# Side-chain changes in a minibinder against a Bacteroidota sorting domain protein

The target was a secretion system C-terminal sorting domain-containing protein from unclassified Bacteroidota, possibly a single domain of it.

Target sequence: MSYNITFGINVITTGNENIFTEKQNISVFPNPSVTHTTINFSNPNNERFSLIIFNPIGQVVSKIDGIKNNSIRINTKDLKSGVYFFQLQNQYGIAGNGKFIRE

Starting minibinder sequence: DEKLDKEVFNFLKKLERLATDKNLSPKEREKLEKEAEKEKREIIEKYPDATFELDGKQKYSVKQVLNRLETFINLSEPEAAFQFFERLSEQ

Backbone model:
């Protein structure tokens, strides 16, 4: 049984529903990636996101700001073979994260 | 800074417990999660201008470091989280 820690999920102070869980559905395809992969995520409110990709020692290898869509295509051609991690962020903090394999 | 390093390490240990302790009840888990979120915010507020260096090249704010640790743990990579922290402490 897998477990997800939901830290950094933002609380919108609208005073109605809990929206934390809606931002945890992130998919990455293809994975493994050879030249490209696409990260898909929920963005029903058309919020602006930023994406940070980093390697296993924590070095940032790519950053993309101003994402308004619900998907982002990543060119992985210049990444070395291996595991990569990403953080998707909005104005409140981490909205989601994931990993993919290049190759 | 020795105080900052200790506070970040304590946060990392709390994250690790949340990820690995199978004996936490749902209520205990919720409490620990709230404590971790509060601790994260307090560290960021306490050290607004502090930075870490990774391998003498990339500089990260406290917020960036804490977010990175959280991401590693959330993706079931606690070893990577601790290794990342240790490489920062050596700078």
């Amino acid at each position: 049984m897998s477990y997800n820690i939901t830290f950094g999920i933002n609380v919108i102070t609208t005073g109605n529903e809990n929206i934390f869980t809606e931002k945890q559905n992130i998919s990455v395809f293809p994975n493994p990636s050879v030249t490209h992969t696409t990260i898909n995520f929920s963005n029903p409110n058309n919020e602006r996101f930023s994406l940070i990709i980093f390697n296993p020692i924590g070095q940032v290898v790519s950053k993309i700001d101003g994402i308004k869509n619900n998907s982002i295509r990543i060119n992985t051609k210049d990444l070395k073979s291996g595991v990569y991690f990403f953080q998707l962020q909005n104005q409140y903090g981490i909205a989601g994260n994931g990993k993919f394999i290049r190759e | 800074d020795e105080k900052l390093d200790k506070e970040v390490f304590n946060f990392l240990k709390k994250l690790e417990r949340l990820a690995t302790d199978k004996n936490l009840s749902p209520k205990e888990r919720e409490k620990l999660e709230k404590e971790a979120e509060k601790e994260k915010r307090e560290i960021i507020e306490k050290y607004p201008d502090a930075t870490f260096e990774l391998d003498g090249k990339q500089k990260y704010s406290v917020k960036q470091v804490l977010n990175r640790l959280e991401t590693f743990i959330n993706l079931s990579e606690p070893e990577a989280a601790f290794q990342f922290f240790e490489r920062l402490s050596e700078q």

All structures and binding outcomes described here were predicted, and no affinity was measured experimentally.

## Trial 1: Glu70 to Gln

Binder Glu70, in helix 3, lay against target Phe7 and Ile94 and hydrogen-bonded to the Phe7 backbone. Changing it to Gln improved predicted binding, and the variant became the reference, the design on which further changes were made and judged.

In a shifted pose, Gln70 kept Ile94 and bonded instead to the target's Ile19 backbone. Binder Leu18 and Glu37 gained target Phe20 and Ile19, respectively, while Leu15 lost target Phe7 and Asn74 lost target Ile5. A neutral amide probably suited these hydrophobic surroundings better than a charge.

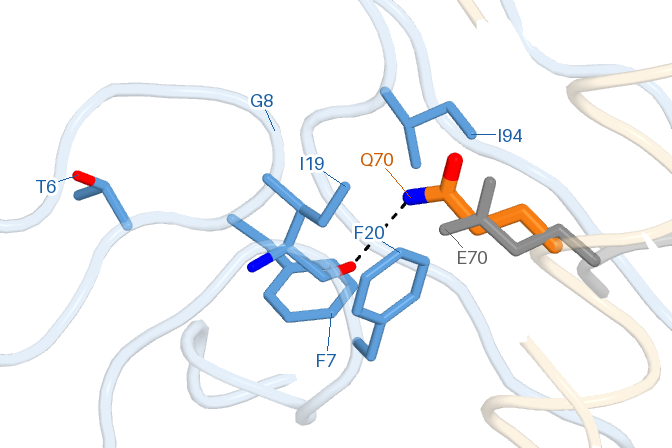
Glu70 to Gln, with the old side chain gray, the new one orange, and target residues including Phe7, Ile19 and Ile94 blue. The close-ups each come from a single predicted structure, whose polar contacts are dashed; the discussion ignores those that don't recur across predictions.

## Trial 2: Leu18 to Asn and Gln58 to Phe

Binder Leu18, in helix 1, rested on target Phe20, while Gln58, in strand 2, touched target Gln59 and hydrogen-bonded to the Val60 backbone. With Asn and Phe in their places, predicted affinity was much lower.

No reliable binding mode emerged. Asn is less hydrophobic than Leu, and Phe cannot form side-chain hydrogen bonds like Gln, but the two effects could not be separated.

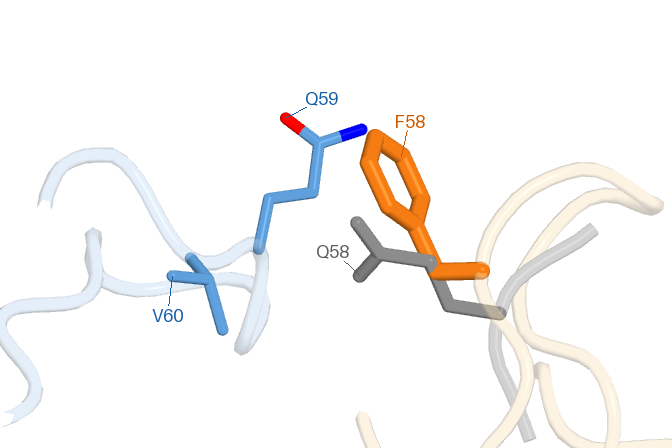
Gln58 to Phe, with target Gln59 and Val60.

## Trial 3: Glu33 to Leu

Binder Glu33, in helix 2, lay against target Phe20. Its replacement by Leu was predicted to be damaging. Leu33 met the same ring, so the contacts did not explain the loss.

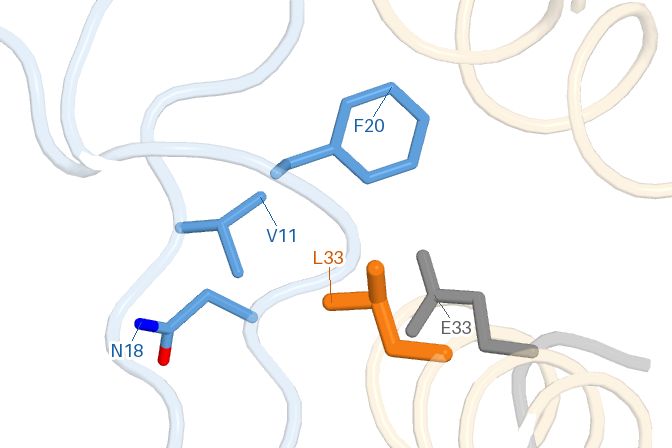
Glu33 to Leu, with target Val11, Asn18 and Phe20.

## Trial 4: Asn74 to Ala and Ala80 to His

Binder Asn74, in helix 3, contacted target Phe20, and Ala80, in helix 4, grazed target Pro56. Changing them to Ala and His, respectively, was predicted to be advantageous, and both changes entered the reference.

Ala74 only brushed target Ile19 and Asn97, whereas His80 settled against Pro56. Binder Thr71 gained a hydrogen bond to target Asn97, and the Asn67 backbone gained one to target Gln87. The larger ring may have filled space beside the proline while Ala let helix 3 seat more closely, but neither change was tested alone.

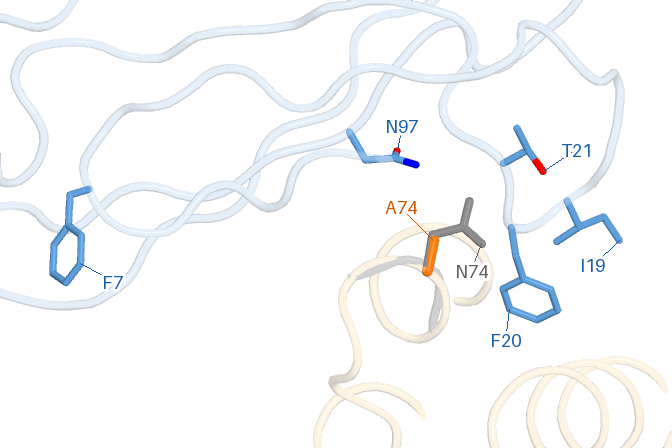
Asn74 to Ala, with target residues including Ile19, Phe20 and Asn97.

## Trial 5: Glu77 to Ser

From the loop after helix 3, binder Glu77 lay on target Phe85 and formed a salt bridge with Lys99. Ser sharply reduced predicted binding, leaving no dependable pose. Short and uncharged, it could presumably replace neither interaction.

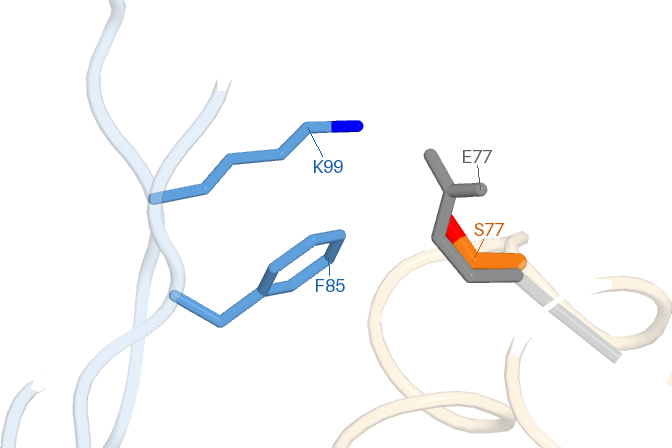
Glu77 to Ser, with target Phe85 and Lys99.

## Trial 6: Leu18 to Tyr

Binder Leu18 now made only glancing contact with target Phe20. Tyr at this position was predicted to be severely damaging.

Tyr18 found no lasting partner, and binder Thr71 lost its packing against target Gln87. A bulky ring may have disturbed the binder's helices and, indirectly, the interface.

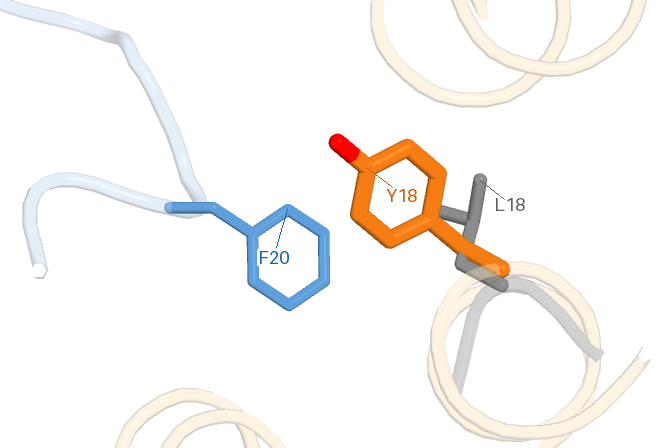
Leu18 to Tyr, with target Phe20 and the old binder superimposed on the new pose.

## Trial 7: Ile44 to Leu

Binder Ile44, in helix 2, had no persistent contact with the target. With Leu there, predicted affinity was lower.

Leu44 also stayed clear of the target, yet binder Gln58 lost its hydrogen bond to the target's Val60 backbone. The altered branching may have acted through the binder's own packing.

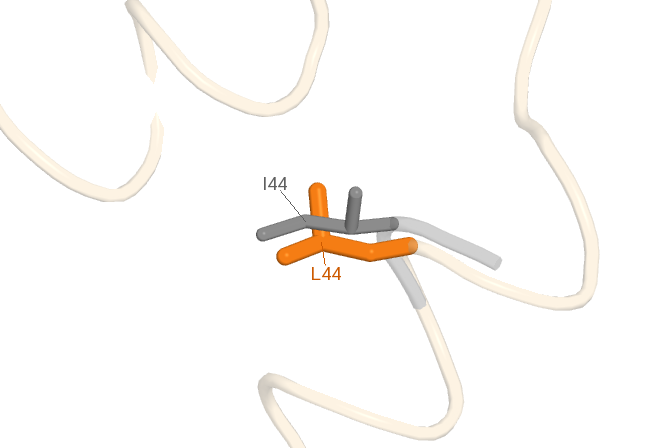
Ile44 to Leu, with no target residue near enough to draw.

## Trial 8: Leu18 to Asn

Binder Leu18, at the fringe of target Phe20, was changed to Asn, this time alone. Predicted binding was reduced.

Asn18 made no stable contact, the pose moved, and binder Leu15 lost target Phe20. Together with the Tyr result, this suggested that the position needed both the size and the nonpolar character of Leu.

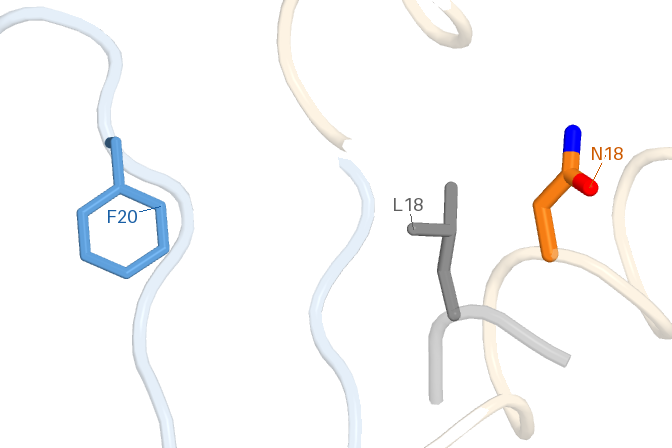
Leu18 to Asn, with target Phe20.

## Trial 9: Phe84 to Leu

Binder Phe84, in helix 4, covered target Gly58. Substituting Leu gave a much lower predicted affinity.

In the displaced pose, Leu84 only skimmed target Ile57, and binder Leu15 lost target Phe20. Glycine leaves its backbone exposed, and a broad, flat ring probably covered it better than a smaller aliphatic group could.

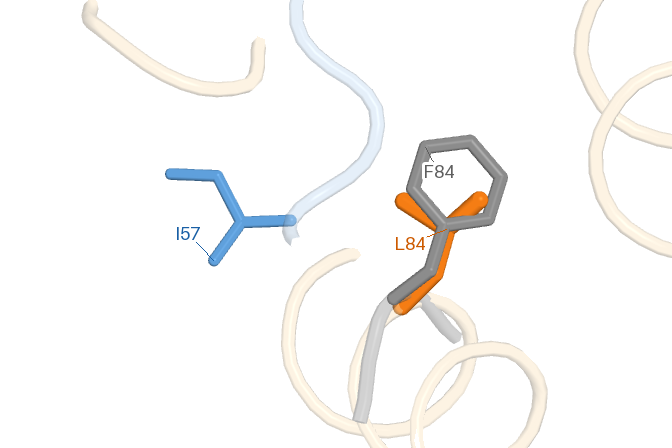
Phe84 to Leu, with target Ile57 and the old binder superimposed on the new pose.

## Trial 10: Glu37 to Leu

Binder Glu37, in helix 2, no longer touched the target consistently. Leu was predicted to be tolerated, with binding essentially unchanged, and the reference was retained.

Leu37 reached target Glu17 and Ile19, binder Glu33 also met Ile19, and binder Lys40 formed a salt bridge with Glu17. Binder Leu15, however, lost target Phe20. The gains and the loss may have cancelled.

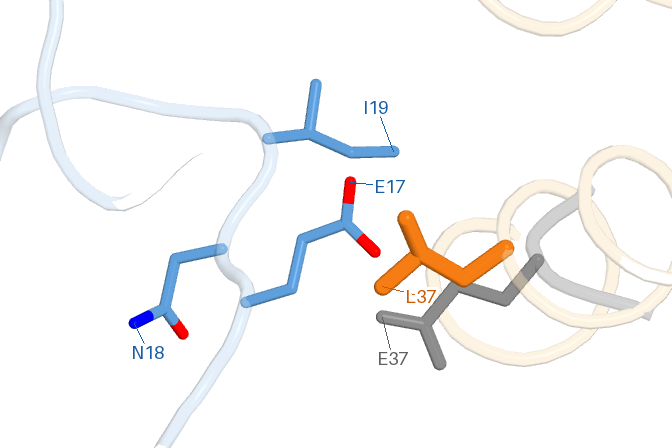
Glu37 to Leu, with target Glu17, Asn18 and Ile19.

## Trial 11: Gln70 to Glu

Binder Gln70 sat against target Ile19 and Ile94 and hydrogen-bonded to the Ile19 backbone. Restoring Glu greatly reduced predicted binding.

The pose shifted, and although binder Leu18 gained target Phe7, Glu70 merely brushed target Ile5 and Ile94. As in the first trial, the cost of placing a charge among hydrophobic residues was a likely cause.

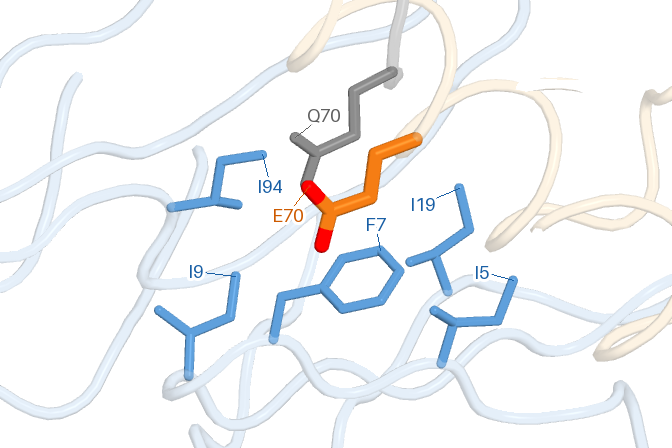
Gln70 to Glu, with target residues including Ile5, Ile19 and Ile94.

## Trial 12: Leu75 to Pro

At the end of helix 3, binder Leu75 lay across target Asn97 and Gly98. Pro was predicted to be highly damaging, and the complex could not be modelled with confidence. Lacking both the reach of Leu and a backbone NH, Pro probably removed packing and distorted the helix end.

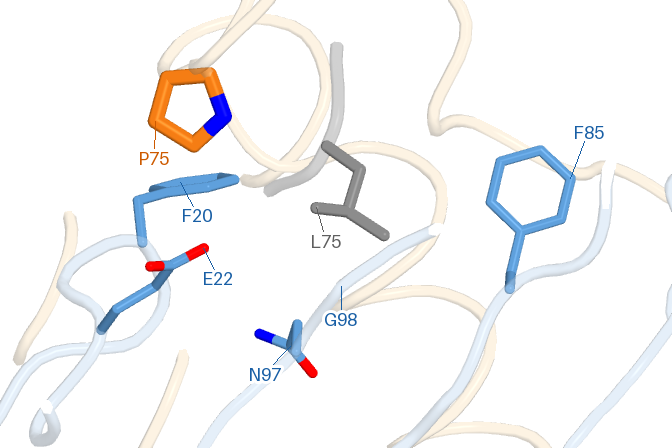
Leu75 to Pro, superimposed on the earlier design's pose, with target residues including Phe85, Asn97 and Gly98.

## Trial 13: Glu37 to Asp and Asp55 to Ser

Binder Glu37 had no regular target partner, and Asp55, in a loop, lightly touched target Ile57. With Asp at 37 and Ser at 55, predicted affinity was lower.

In an altered pose, Asp37 met target Ile19, Ser55 grazed target Gln59, and binder Glu33 gained target Phe20. These contacts offered no clear explanation, and neither change could be singled out.

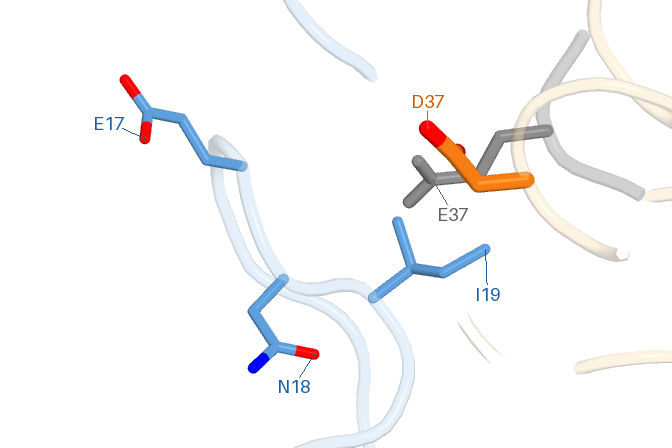
Glu37 to Asp, with target Glu17, Asn18 and Ile19.

## Trial 14: Arg68 to Met and Phe84 to Gln

Binder Arg68, in helix 3, leaned on target Phe54 and hydrogen-bonded to the backbone of Gly58, the residue covered by binder Phe84. Changing Arg68 to Met and Phe84 to Gln reduced predicted binding drastically.

No credible pose remained. Given the earlier result with Leu84, losing the ring may have been sufficient, although the contribution of Met68 was unknown.

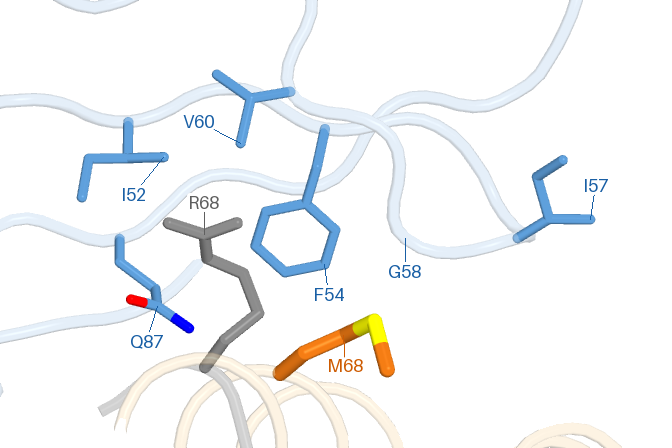
Arg68 to Met, with target residues including Phe54, Gly58 and Val60.

## Trial 15: Arg68 to Ile

Binder Arg68, which contacted target Phe54 and the Gly58 backbone, was changed to Ile alone. Predicted binding was improved, and this variant became the reference.

Ile68 kept Phe54 but gave up the hydrogen bond. As the pose adjusted, binder Tyr60 left target Val60 and bonded to the Gly58 backbone instead, binder Gln58 packed against Val60, and binder Arg87 lost target Ile57. The compact, branched side chain may have fitted Phe54 well while making room for Tyr60.

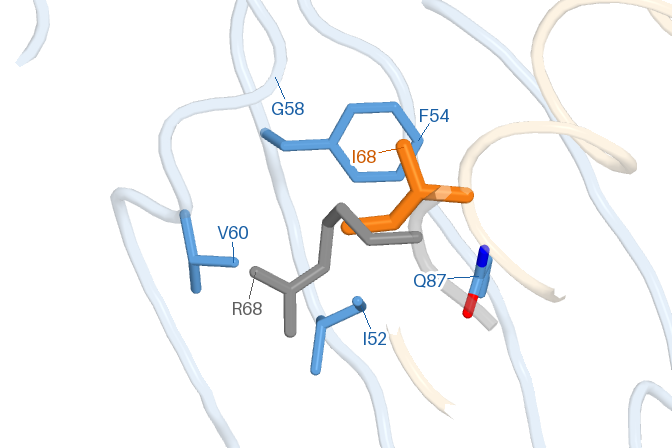
Arg68 to Ile, with target residues including Phe54, Gly58 and Val60.

## Trial 16: Phe84 to Glu

Binder Phe84, still resting on target Gly58, was changed to Glu. Predicted affinity was far lower, and no convincing pose was found. Like Leu and Gln, Glu lacked a flat aromatic face, and burying its charge probably added to the cost.

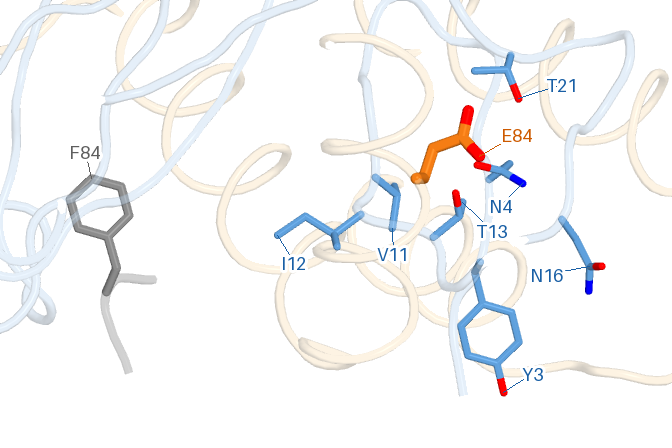
Phe84 to Glu, superimposed on the earlier design's pose, with target residues including Tyr3, Val11 and Ile12.

## Trial 17: Glu33 to Val and Ile68 to Leu

Binder Glu33 just reached target Phe7, and Ile68 lay against target Phe54. The combination of Val33 and Leu68 was predicted to be damaging.

Val33 met target Phe20 and Leu68 kept Phe54, so the contacts left the decline unexplained. The result echoed that of Leu33, but either change could have been responsible.

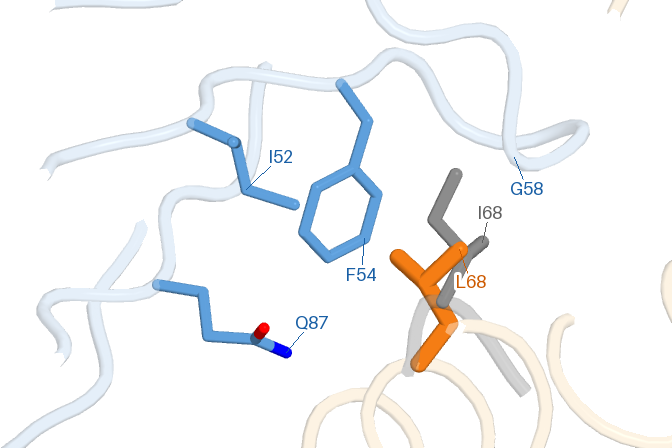
Ile68 to Leu, with target Ile52, Phe54, Gly58 and Gln87.

## The final design

The best design came from trial 15 and carried Arg68 to Ile, Glu70 to Gln, Asn74 to Ala and Ala80 to His. Its predicted binding was greatly improved over the start, and its interface was modelled with confidence.

Final sequence: DEKLDKEVFNFLKKLERLATDKNLSPKEREKLEKEAEKEKREIIEKYPDATFELDGKQKYSVKQVLNILQTFIALSEPEHAFQFFERLSEQ

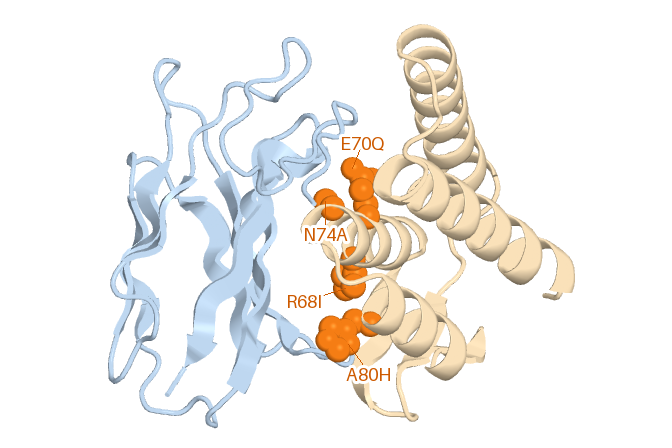
The final complex, with the target pale blue, the binder pale orange, and side chains differing from the start as orange spheres.

## What the target wants from a binder

The predictions favored hydrophobic cover over target Phe54, Pro56, Gly58 and Phe85. Binder Ile68 and Phe72 shared Phe54, His80 met Pro56 and Phe85, and Gly58 appeared to need an aromatic ring at binder position 84. Along helix 3, they favored neutral Gln70 beside target Phe7, Ile9 and Ile94, and Leu75 over target Asn97 and Gly98. Small Ala74 was favored jointly with His80.

Polar interactions completed the modelled interface. Binder Glu77 supplied a long acidic side chain for target Lys99, Thr71 hydrogen-bonded to target Gln87 and Asn97, and binder Gln58 and Tyr60 bonded to the target backbone at Val60 and Gly58. Thr71, Phe72 and Tyr60 were never varied, so their importance rested on contacts alone.

The predictions argued against a negative charge at binder position 70, a short neutral residue at 77, Pro at 75, and loss of the ring at 84. They also favored keeping Leu18, Glu33 and Ile44, despite their slight or absent contact with the target, and showed no benefit from extra hydrophobic contacts at 33 or 37.